A nanobody against a DUF427 domain-containing protein from Acuticoccus

Target, the Acuticoccus DUF427 domain-containing protein: MPNPAPGFRARPDHKVLVDSGPDAVTVRYGDAIVAASTAGLVVREDGYPARAYVPRDDVDVQLIPSEHTTYCPFKGRTVYFHVTVAGTRLADAAWSYPEPYDEMERIAGHVAFDDRFEIAIG

Starting nanobody, numbered sequentially along the chain: ELQLVESGGGLVQAGGSLTVSCAASGFDFSKVPLGWSRQAPGKERELVAYIFSSGKAIYEDTVKGRFTISRDNAKNTLYLQMNSLKPEDTAMYYCARMAAGPTARSYWGQGTQVTVSG

Predicted complex (target, then binder):
């Protein structure tokens, strides 16, 4: 069943690009490795910094589902996780799109992390 | 302090109409996207309508053509006009200031109950 993003009808000039192929994406919190992947994606979107998305299976720390949700008219419903790392709980520090719109289907099953983390690409 | 106060809910017969409103304060109303969500008992909250700061609107498929979201930036008020109401529209309706990105927060009010009988 097609599931096109409704945002592009309202904002046809809005650009969202999904790039594959960084050799490695590493997500750290201090000295702790949170995620490491050779299958990461980089999303480039008008008005936002580039954001790495890593496969859920490559996340090496506990992700605790949050009741917090948001919505992107280009990607879909955004669900959040608390991240537990090095004895610290970081509230709503990671997110995913469990049912992304067709234009963003590649980020299904991937997780992104906020600016509290150090993210190295490549 | 950010506040979102919904009003206008009530009991209405199937096929009827109702407008709910949301008075907002504590943020720059004209610069942010806004929305209405609803939650029926035992169900997940679902987005009903989304309105860009430009005034362009997006609707969930089951309400398209029946519901109209609008904003009055001079009064800091968000509206949802609901026509041709059905029993399945019964829910608590929440006004939201929508996040401007995944690292921003969405905020919502306490809700107003809409009950559609018949």
């Amino acid at each position: 069943m097609p599931n096109p993003a409704p945002g592009f009808r309202a904002r046809p000039d809005h650009k969202v690009l999904v790039d594959s192929g960084p050799d490695a994406v590493t997500v750290r919190y201090g000295d702790a490795i949170v995620a490491a992947s050779t299958a990461g994606l980089v999303v480039r979107e008008d008005g936002y910094p580039a954001r790495a998305y890593v496969p859920r299976d490559d996340v090496d720390v506990q992700l605790i589902p949050s009741e917090h949700t948001t919505y992107c008219p280009f990607k879909g419903r955004t669900v959040y996780f608390h991240v537990t790392v090095a004895g610290t709980r970081l509230a709503d520090a990671a997110w995913s799109y469990p049912e992304p719109y067709d234009e963003m289907e590649r980020i299904a099953g991937h997780v992104a992390f906020d600016d509290r983390f150090e993210i190295a690409i490549g | 302090e950010l506040q979102l106060v919904e009003s206008g809910g009530g009991l209405v017969q199937a096929g009827g109409s109702l407008t709910v409103s949301c008075a907002a304060s504590g943020f720059d109303f004209s610069k942010v996207p806004l929305g209405w969500s609803r939650q029926a008992p035992g169900k997940e909250r679902e987005l009903v309508a989304y309105i860009f700061s430009s005034g362009k609107a997006i609707y969930e498929d089951t309400v398209k053509g029946r519901f109209t979201i609008s904003r009055d930036n001079a009064k800091n008020t968000l509206y949802l006009q609901m026509n041709s109401l059905k029993p399945e529209d019964t829910a608590m309706y929440y006004c939201a200031r929508m996040a401007a990105g995944p690292t921003a927060r969405s905020y919502w009010g306490q809700g107003t109950q809409v009950t559609v009988s018949g």

The structures and effects on binding described here were computed, so they are plausible estimates and not measurements.

The first candidate carried I58M+A99T+P102I. The binder's Ile58, in CDR2, had rested against target Pro6. In its CDR3, Ala99 had touched target Thr70, while Pro102 lay against target Trp95 and hydrogen-bonded through its backbone to target Tyr80. Predicted binding was far weaker, and the starting sequence remained the working design. No reliable complex emerged, so the loss could not be traced to any one edit.

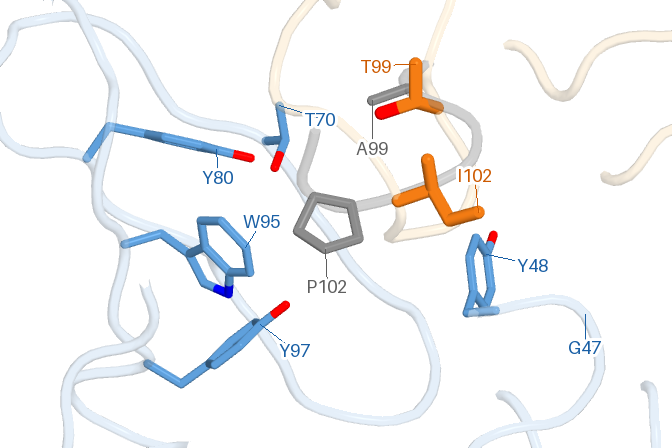
P102I and A99T are laid onto the earlier pose near target Thr70, Tyr80 and Trp95, with old side chains gray, new ones orange and target residues blue. The close-ups each come from a single predicted structure, whose polar contacts are dashed; the text goes by what most predictions agree on, which may be fewer bonds.

L34M changed a CDR1 residue that had no stable contact with the target. The edit was predicted to be helpful and entered the working design. Methionine made no stable contact either, so the contacts did not explain the gain, although an effect on the nanobody's own packing was possible.

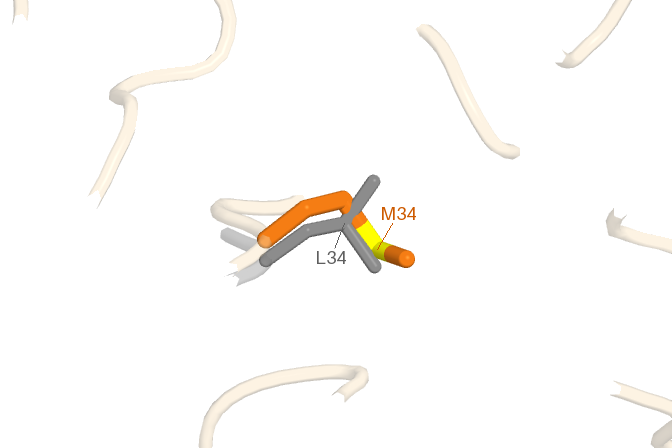
L34M is shown with no target residue near enough to draw.

Y50E+F52S+T103V altered three binder residues: Tyr50 had lain against target Tyr71 and Pro73, Phe52 against target Ala10, Arg11 and Pro73, and Thr103 against target Trp95. The candidate ranked far worse than the working design and could not be placed with confidence. Stripping two aromatic rings from around target Pro73 may have removed too much nonpolar surface.

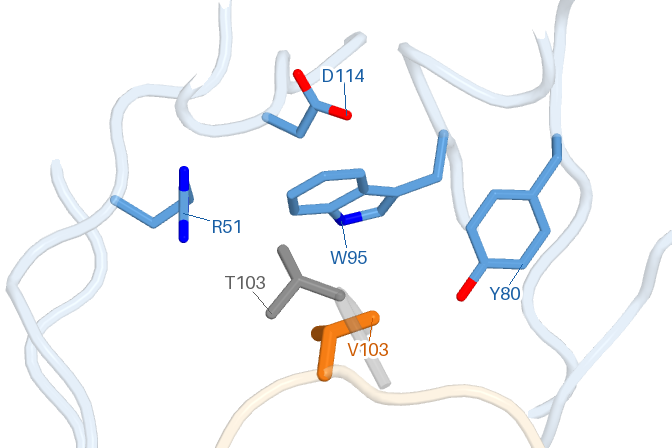
T103V is overlaid on the earlier pose near target Arg51, Tyr80, Trp95 and Asp114.

K56L+P102M+T103R replaced the binder lysine that touched target Ala10 and hydrogen-bonded to its backbone, along with both residues on target Trp95. The modelled interaction got much weaker, leaving no dependable pose. The longer CDR3 side chains may have crowded the tryptophan.

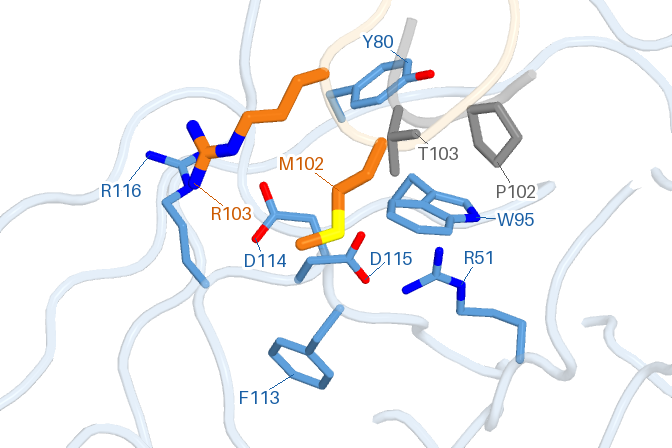
P102M and T103R are overlaid on the earlier pose near target Arg51, Trp95 and Asp114.

F52L+P102N changed the ring that spanned target Ala10, Arg11 and Pro73, and the proline beside target Tyr80 and Trp95. This was expected to be a far weaker binder, and its placement was uncertain. Leucine lacks a flat aromatic face and asparagine lacks proline's rigidity, and either loss could have mattered.

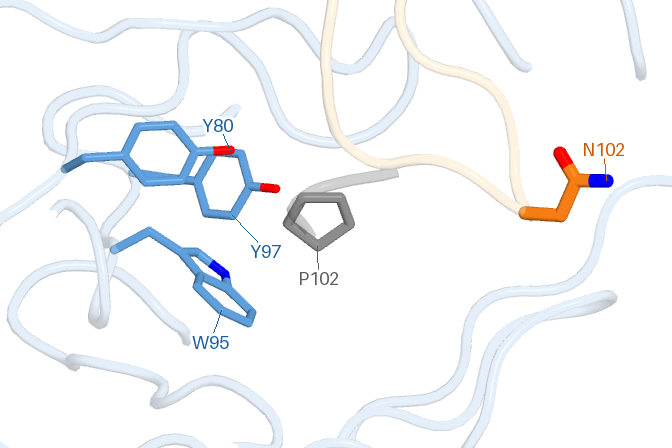
P102N is set on the earlier pose beside target Tyr80, Trp95 and Tyr97.

F52G+I58L+A99S edited the same phenylalanine and the residues touching target Pro6 and Thr70. The combination was predicted to be very harmful and gave no trustworthy complex. Glycine probably left a gap where the ring had been, though its share of the loss was unknown.

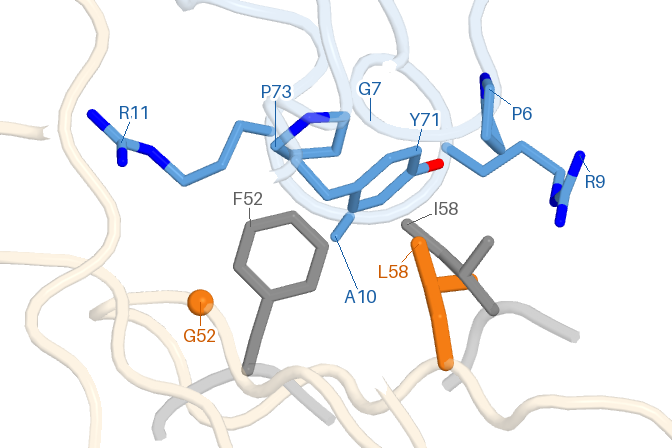
I58L and F52G appear with target Pro6, Ala10, Arg11 and Pro73.

I58L was then made alone, at the contact with target Pro6. Predicted binding was far weaker. Leucine still touched the proline, so the contacts offered no clear explanation. Because the two side chains differ only in branching, the site may have favored isoleucine's shape.

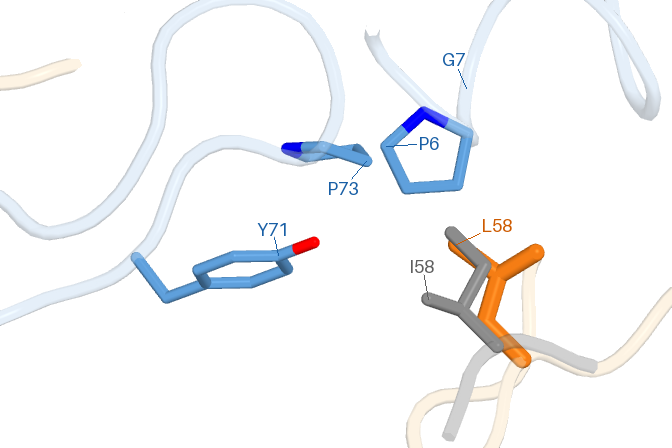
I58L appears with target Pro6, Gly7, Tyr71 and Pro73.

Y50I+P102A+T103I put aliphatic residues in place of the tyrosine on target Tyr71 and Pro73 and the pair on target Trp95. It ranked far worse, with no settled binding mode. Hydrophobic character alone was apparently not enough across these positions.

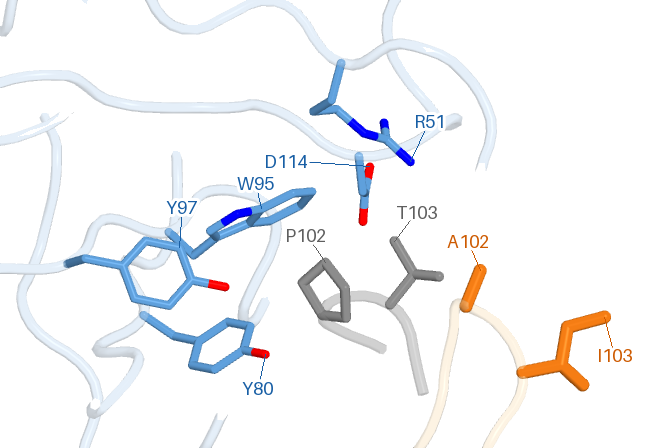
P102A and T103I are set on the earlier pose near target Tyr80, Trp95 and Tyr97.

Y50V+P102I+T103M changed the same contacts, with a smaller side chain facing target Tyr71 and larger ones facing target Trp95. The modelled interaction again got much weaker, and no reliable pose was found. Loss of the tyrosine ring, the proline's constraint or the threonine's fit could each have contributed.

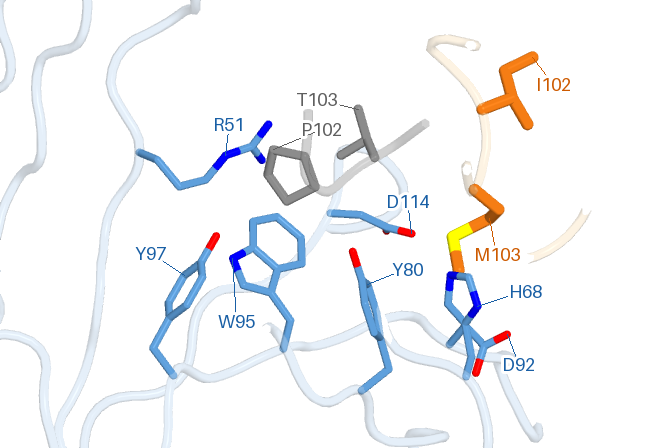
P102I and T103M are overlaid on the earlier pose near target Tyr80, Asp92 and Trp95.

K56A+S106E shortened the lysine bonded to the backbone of target Ala10 and replaced a CDR3 serine that only grazed target Thr70. The candidate was expected to be a far stronger binder and became the working design. Its Glu106 lay against target Thr70, hydrogen-bonded to the backbone of target Tyr71 and formed a salt bridge with target Arg77. Its Ala56 still touched target Ala10, without the hydrogen bond. Nearby, binder Phe52 traded target Ala10 for Phe74, and binder Ile58 gained target Ala10 and Pro73. Glutamate's reach and charge offered a likely explanation, although the two edits were not made separately.

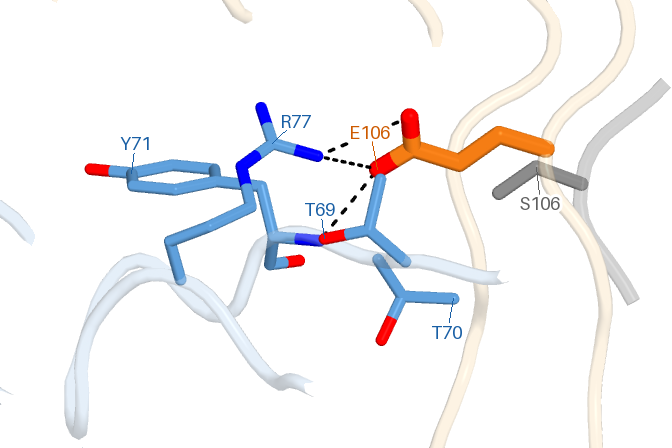
S106E appears with target Thr69, Thr70, Tyr71 and Arg77.

A99T enlarged the alanine resting on target Thr70. It ranked worse than the new working design and was dropped. Threonine kept that contact but added none, suggesting that its hydroxyl and extra bulk were a burden where a methyl group sufficed.

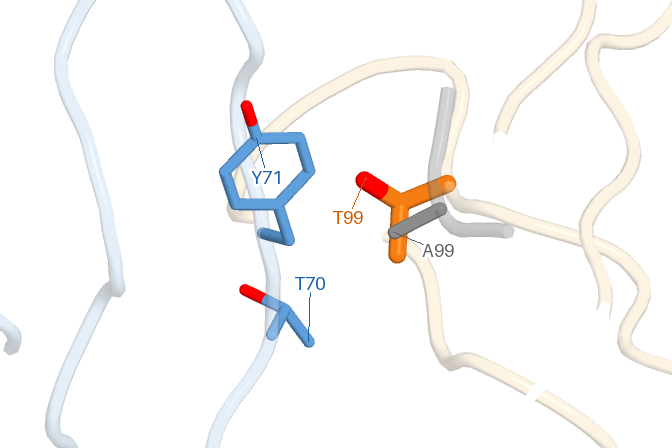
A99T is shown beside target Thr70 and Tyr71.

E106H replaced the glutamate that engaged target Thr70, Tyr71 and Arg77. The edit was predicted to be strongly harmful. Histidine preserved the packing and the backbone hydrogen bond, but not the salt bridge. Binder Met98 also lost target Tyr71, and target Ala10 passed from binder Ile58 back to Phe52. Negative charge near the arginine therefore seemed to be part of glutamate's value.

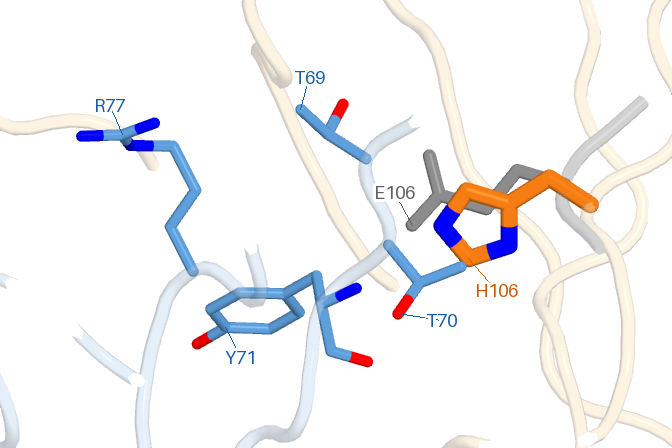
E106H appears with target Thr70, Tyr71 and Arg77.

S54E+A56K+A104D changed a serine that brushed target Arg11, restored lysine at the contact with target Ala10, and replaced an alanine at the fringe of target His68, Thr70 and Tyr80. Predicted binding was stronger, and all three edits passed into the working design. Binder Glu54 formed a salt bridge with target Arg11, Lys56 touched target Ala10, and Asp104 stayed peripheral. Binder Phe52 also regained target Ala10. The new charge pair was a plausible source of the gain, but no candidate isolated it.

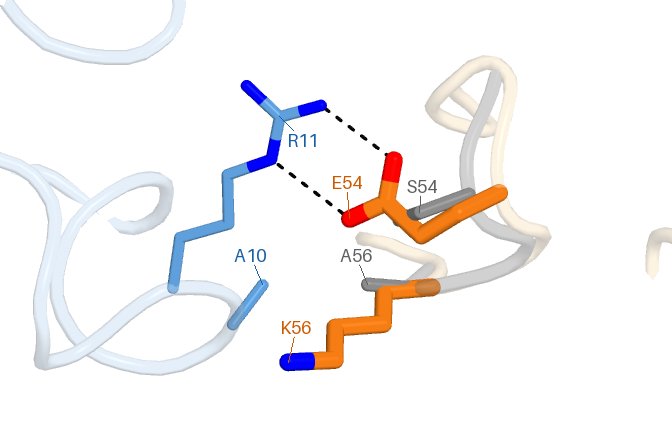
A56K and S54E are shown beside target Ala10 and Arg11.

F52L+A99T+R105T altered the ring now spanning target Ala10, Arg11, Pro73 and Phe74, the alanine on target Thr70, and an arginine that touched target His68 and paired with target Asp92. The candidate ranked far worse and had no credible pose. A99T had already been unfavorable alone, and removing the ring and the salt bridge probably added to the cost.

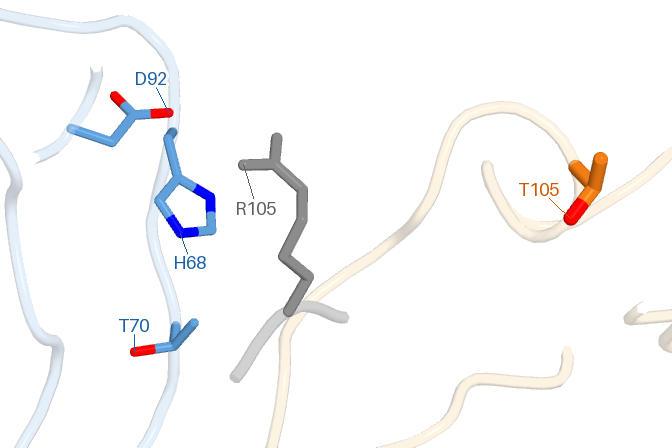
R105T is set on the earlier pose near target His68, Thr70 and Asp92.

I58L+E106R replaced the isoleucine on target Pro6, Ala10 and Pro73, and the glutamate that held target Thr70 and the Tyr71 backbone, though by now without its salt bridge. The modelled interaction got far weaker. Leucine retained only target Pro6, and arginine only target Thr70. Reduced packing, a lost hydrogen bond and reversed charge could all have contributed.

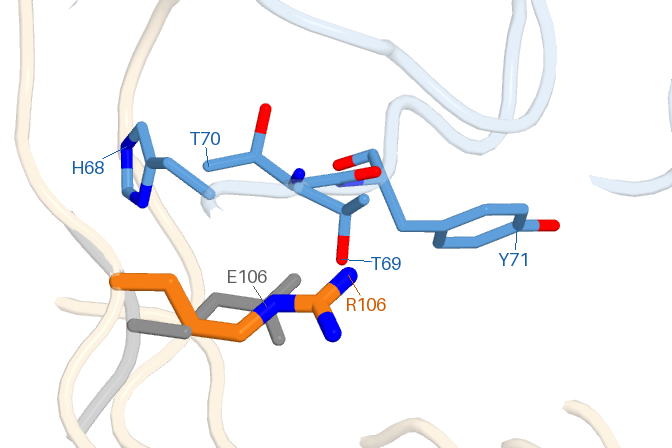
E106R appears with target His68, Thr69, Thr70 and Tyr71.

F52R+E106D put a charge in place of the ring beside target Arg11 and Pro73, and shortened the acid reaching the backbone of target Tyr71. The pair was predicted to be very harmful, and the complex was poorly defined. Arginine may have been repelled by target Arg11, while aspartate may have fallen short of the backbone.

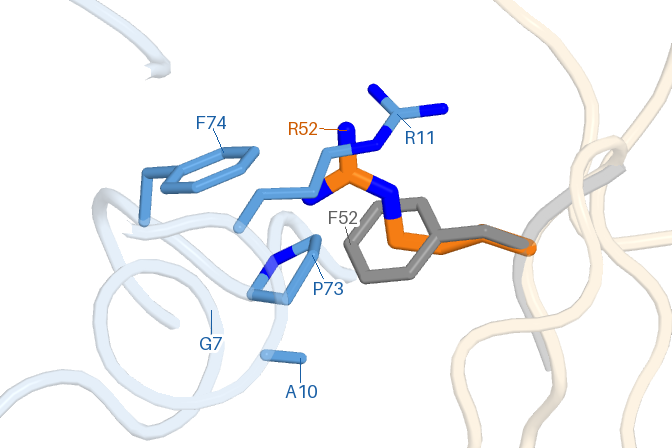
F52R is overlaid on the earlier pose near target Ala10, Arg11, Pro73 and Phe74.

Y50R+M98Y changed two binder residues lying against target Tyr71, the first of which also touched target Pro73. A much weaker binder was expected, and no convincing placement emerged. This largely nonpolar patch may have had trouble accommodating a charge, a bulkier ring or both.

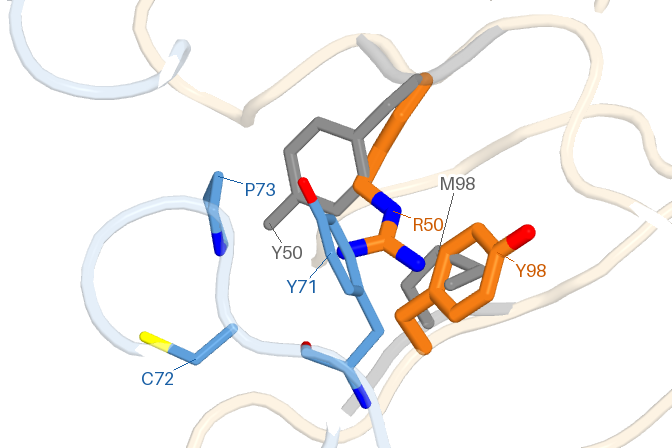
Y50R and M98Y are set on the earlier pose beside target Tyr71, Cys72 and Pro73.

T103Q+R105H+E106K edited the threonine on target Trp95, the arginine on target His68 and Asp92, and the glutamate on target Thr70 and Tyr71. Predicted binding was far weaker. Glutamine kept target Trp95, reached target Asp114 and Asp115, and hydrogen-bonded to target Arg51 and Asp115. However, histidine made no lasting contact, and the new lysine kept only target Thr70. Target Ala10 regained its backbone bond to binder Lys56 but lost binder Ile58. The added bonds apparently could not offset the losses.

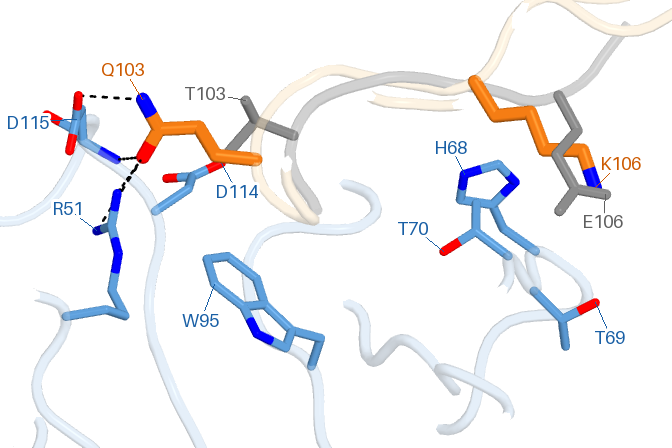
T103Q and E106K appear with target Arg51, Thr70, Trp95, Asp114 and Asp115.

The best design overall carried L34M+S54E+A104D+S106E, ranked far better than the start and had a confidently predicted interface. Its sequence was: ELQLVESGGGLVQAGGSLTVSCAASGFDFSKVPMGWSRQAPGKERELVAYIFSEGKAIYEDTVKGRFTISRDNAKNTLYLQMNSLKPEDTAMYYCARMAAGPTDREYWGQGTQVTVSG

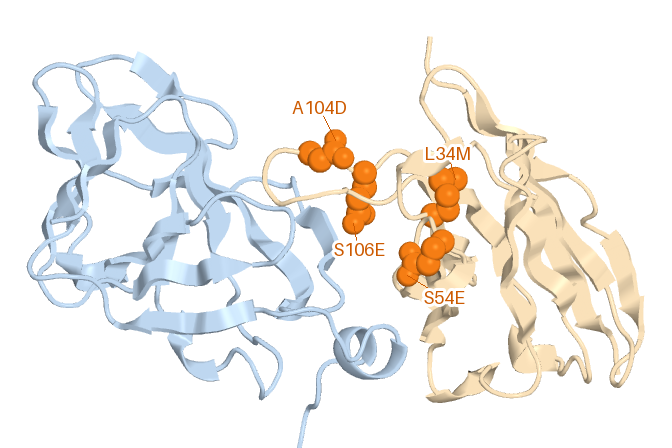
The final complex shows the target in pale blue and the binder in pale orange, with side chains that differ from the start as orange spheres.

The predictions favored a binder with aromatic Tyr50 and Phe52 and beta-branched Ile58 gathered around target Pro73, supported by binder Leu47 and Met98 on target Tyr71. In the binder's CDR3 they favored a small Ala99, a backbone bond from Ala100 to target Tyr48, and compact Pro102 and Thr103 on target Trp95. The preferred charged residues were Glu54 facing target Arg11, Arg105 facing target Asp92, and Glu106 reaching the backbone of target Tyr71. Methionine was preferred at binder position 34, away from the interface.

The clearest substitutions to avoid, each predicted to be harmful alone, were leucine at 58, threonine at 99 and histidine at 106. Removing the CDR2 aromatic rings, replacing binder Pro102, Thr103 or Arg105, and placing a positive charge at 106 were also disfavored, though only ever examined alongside other edits.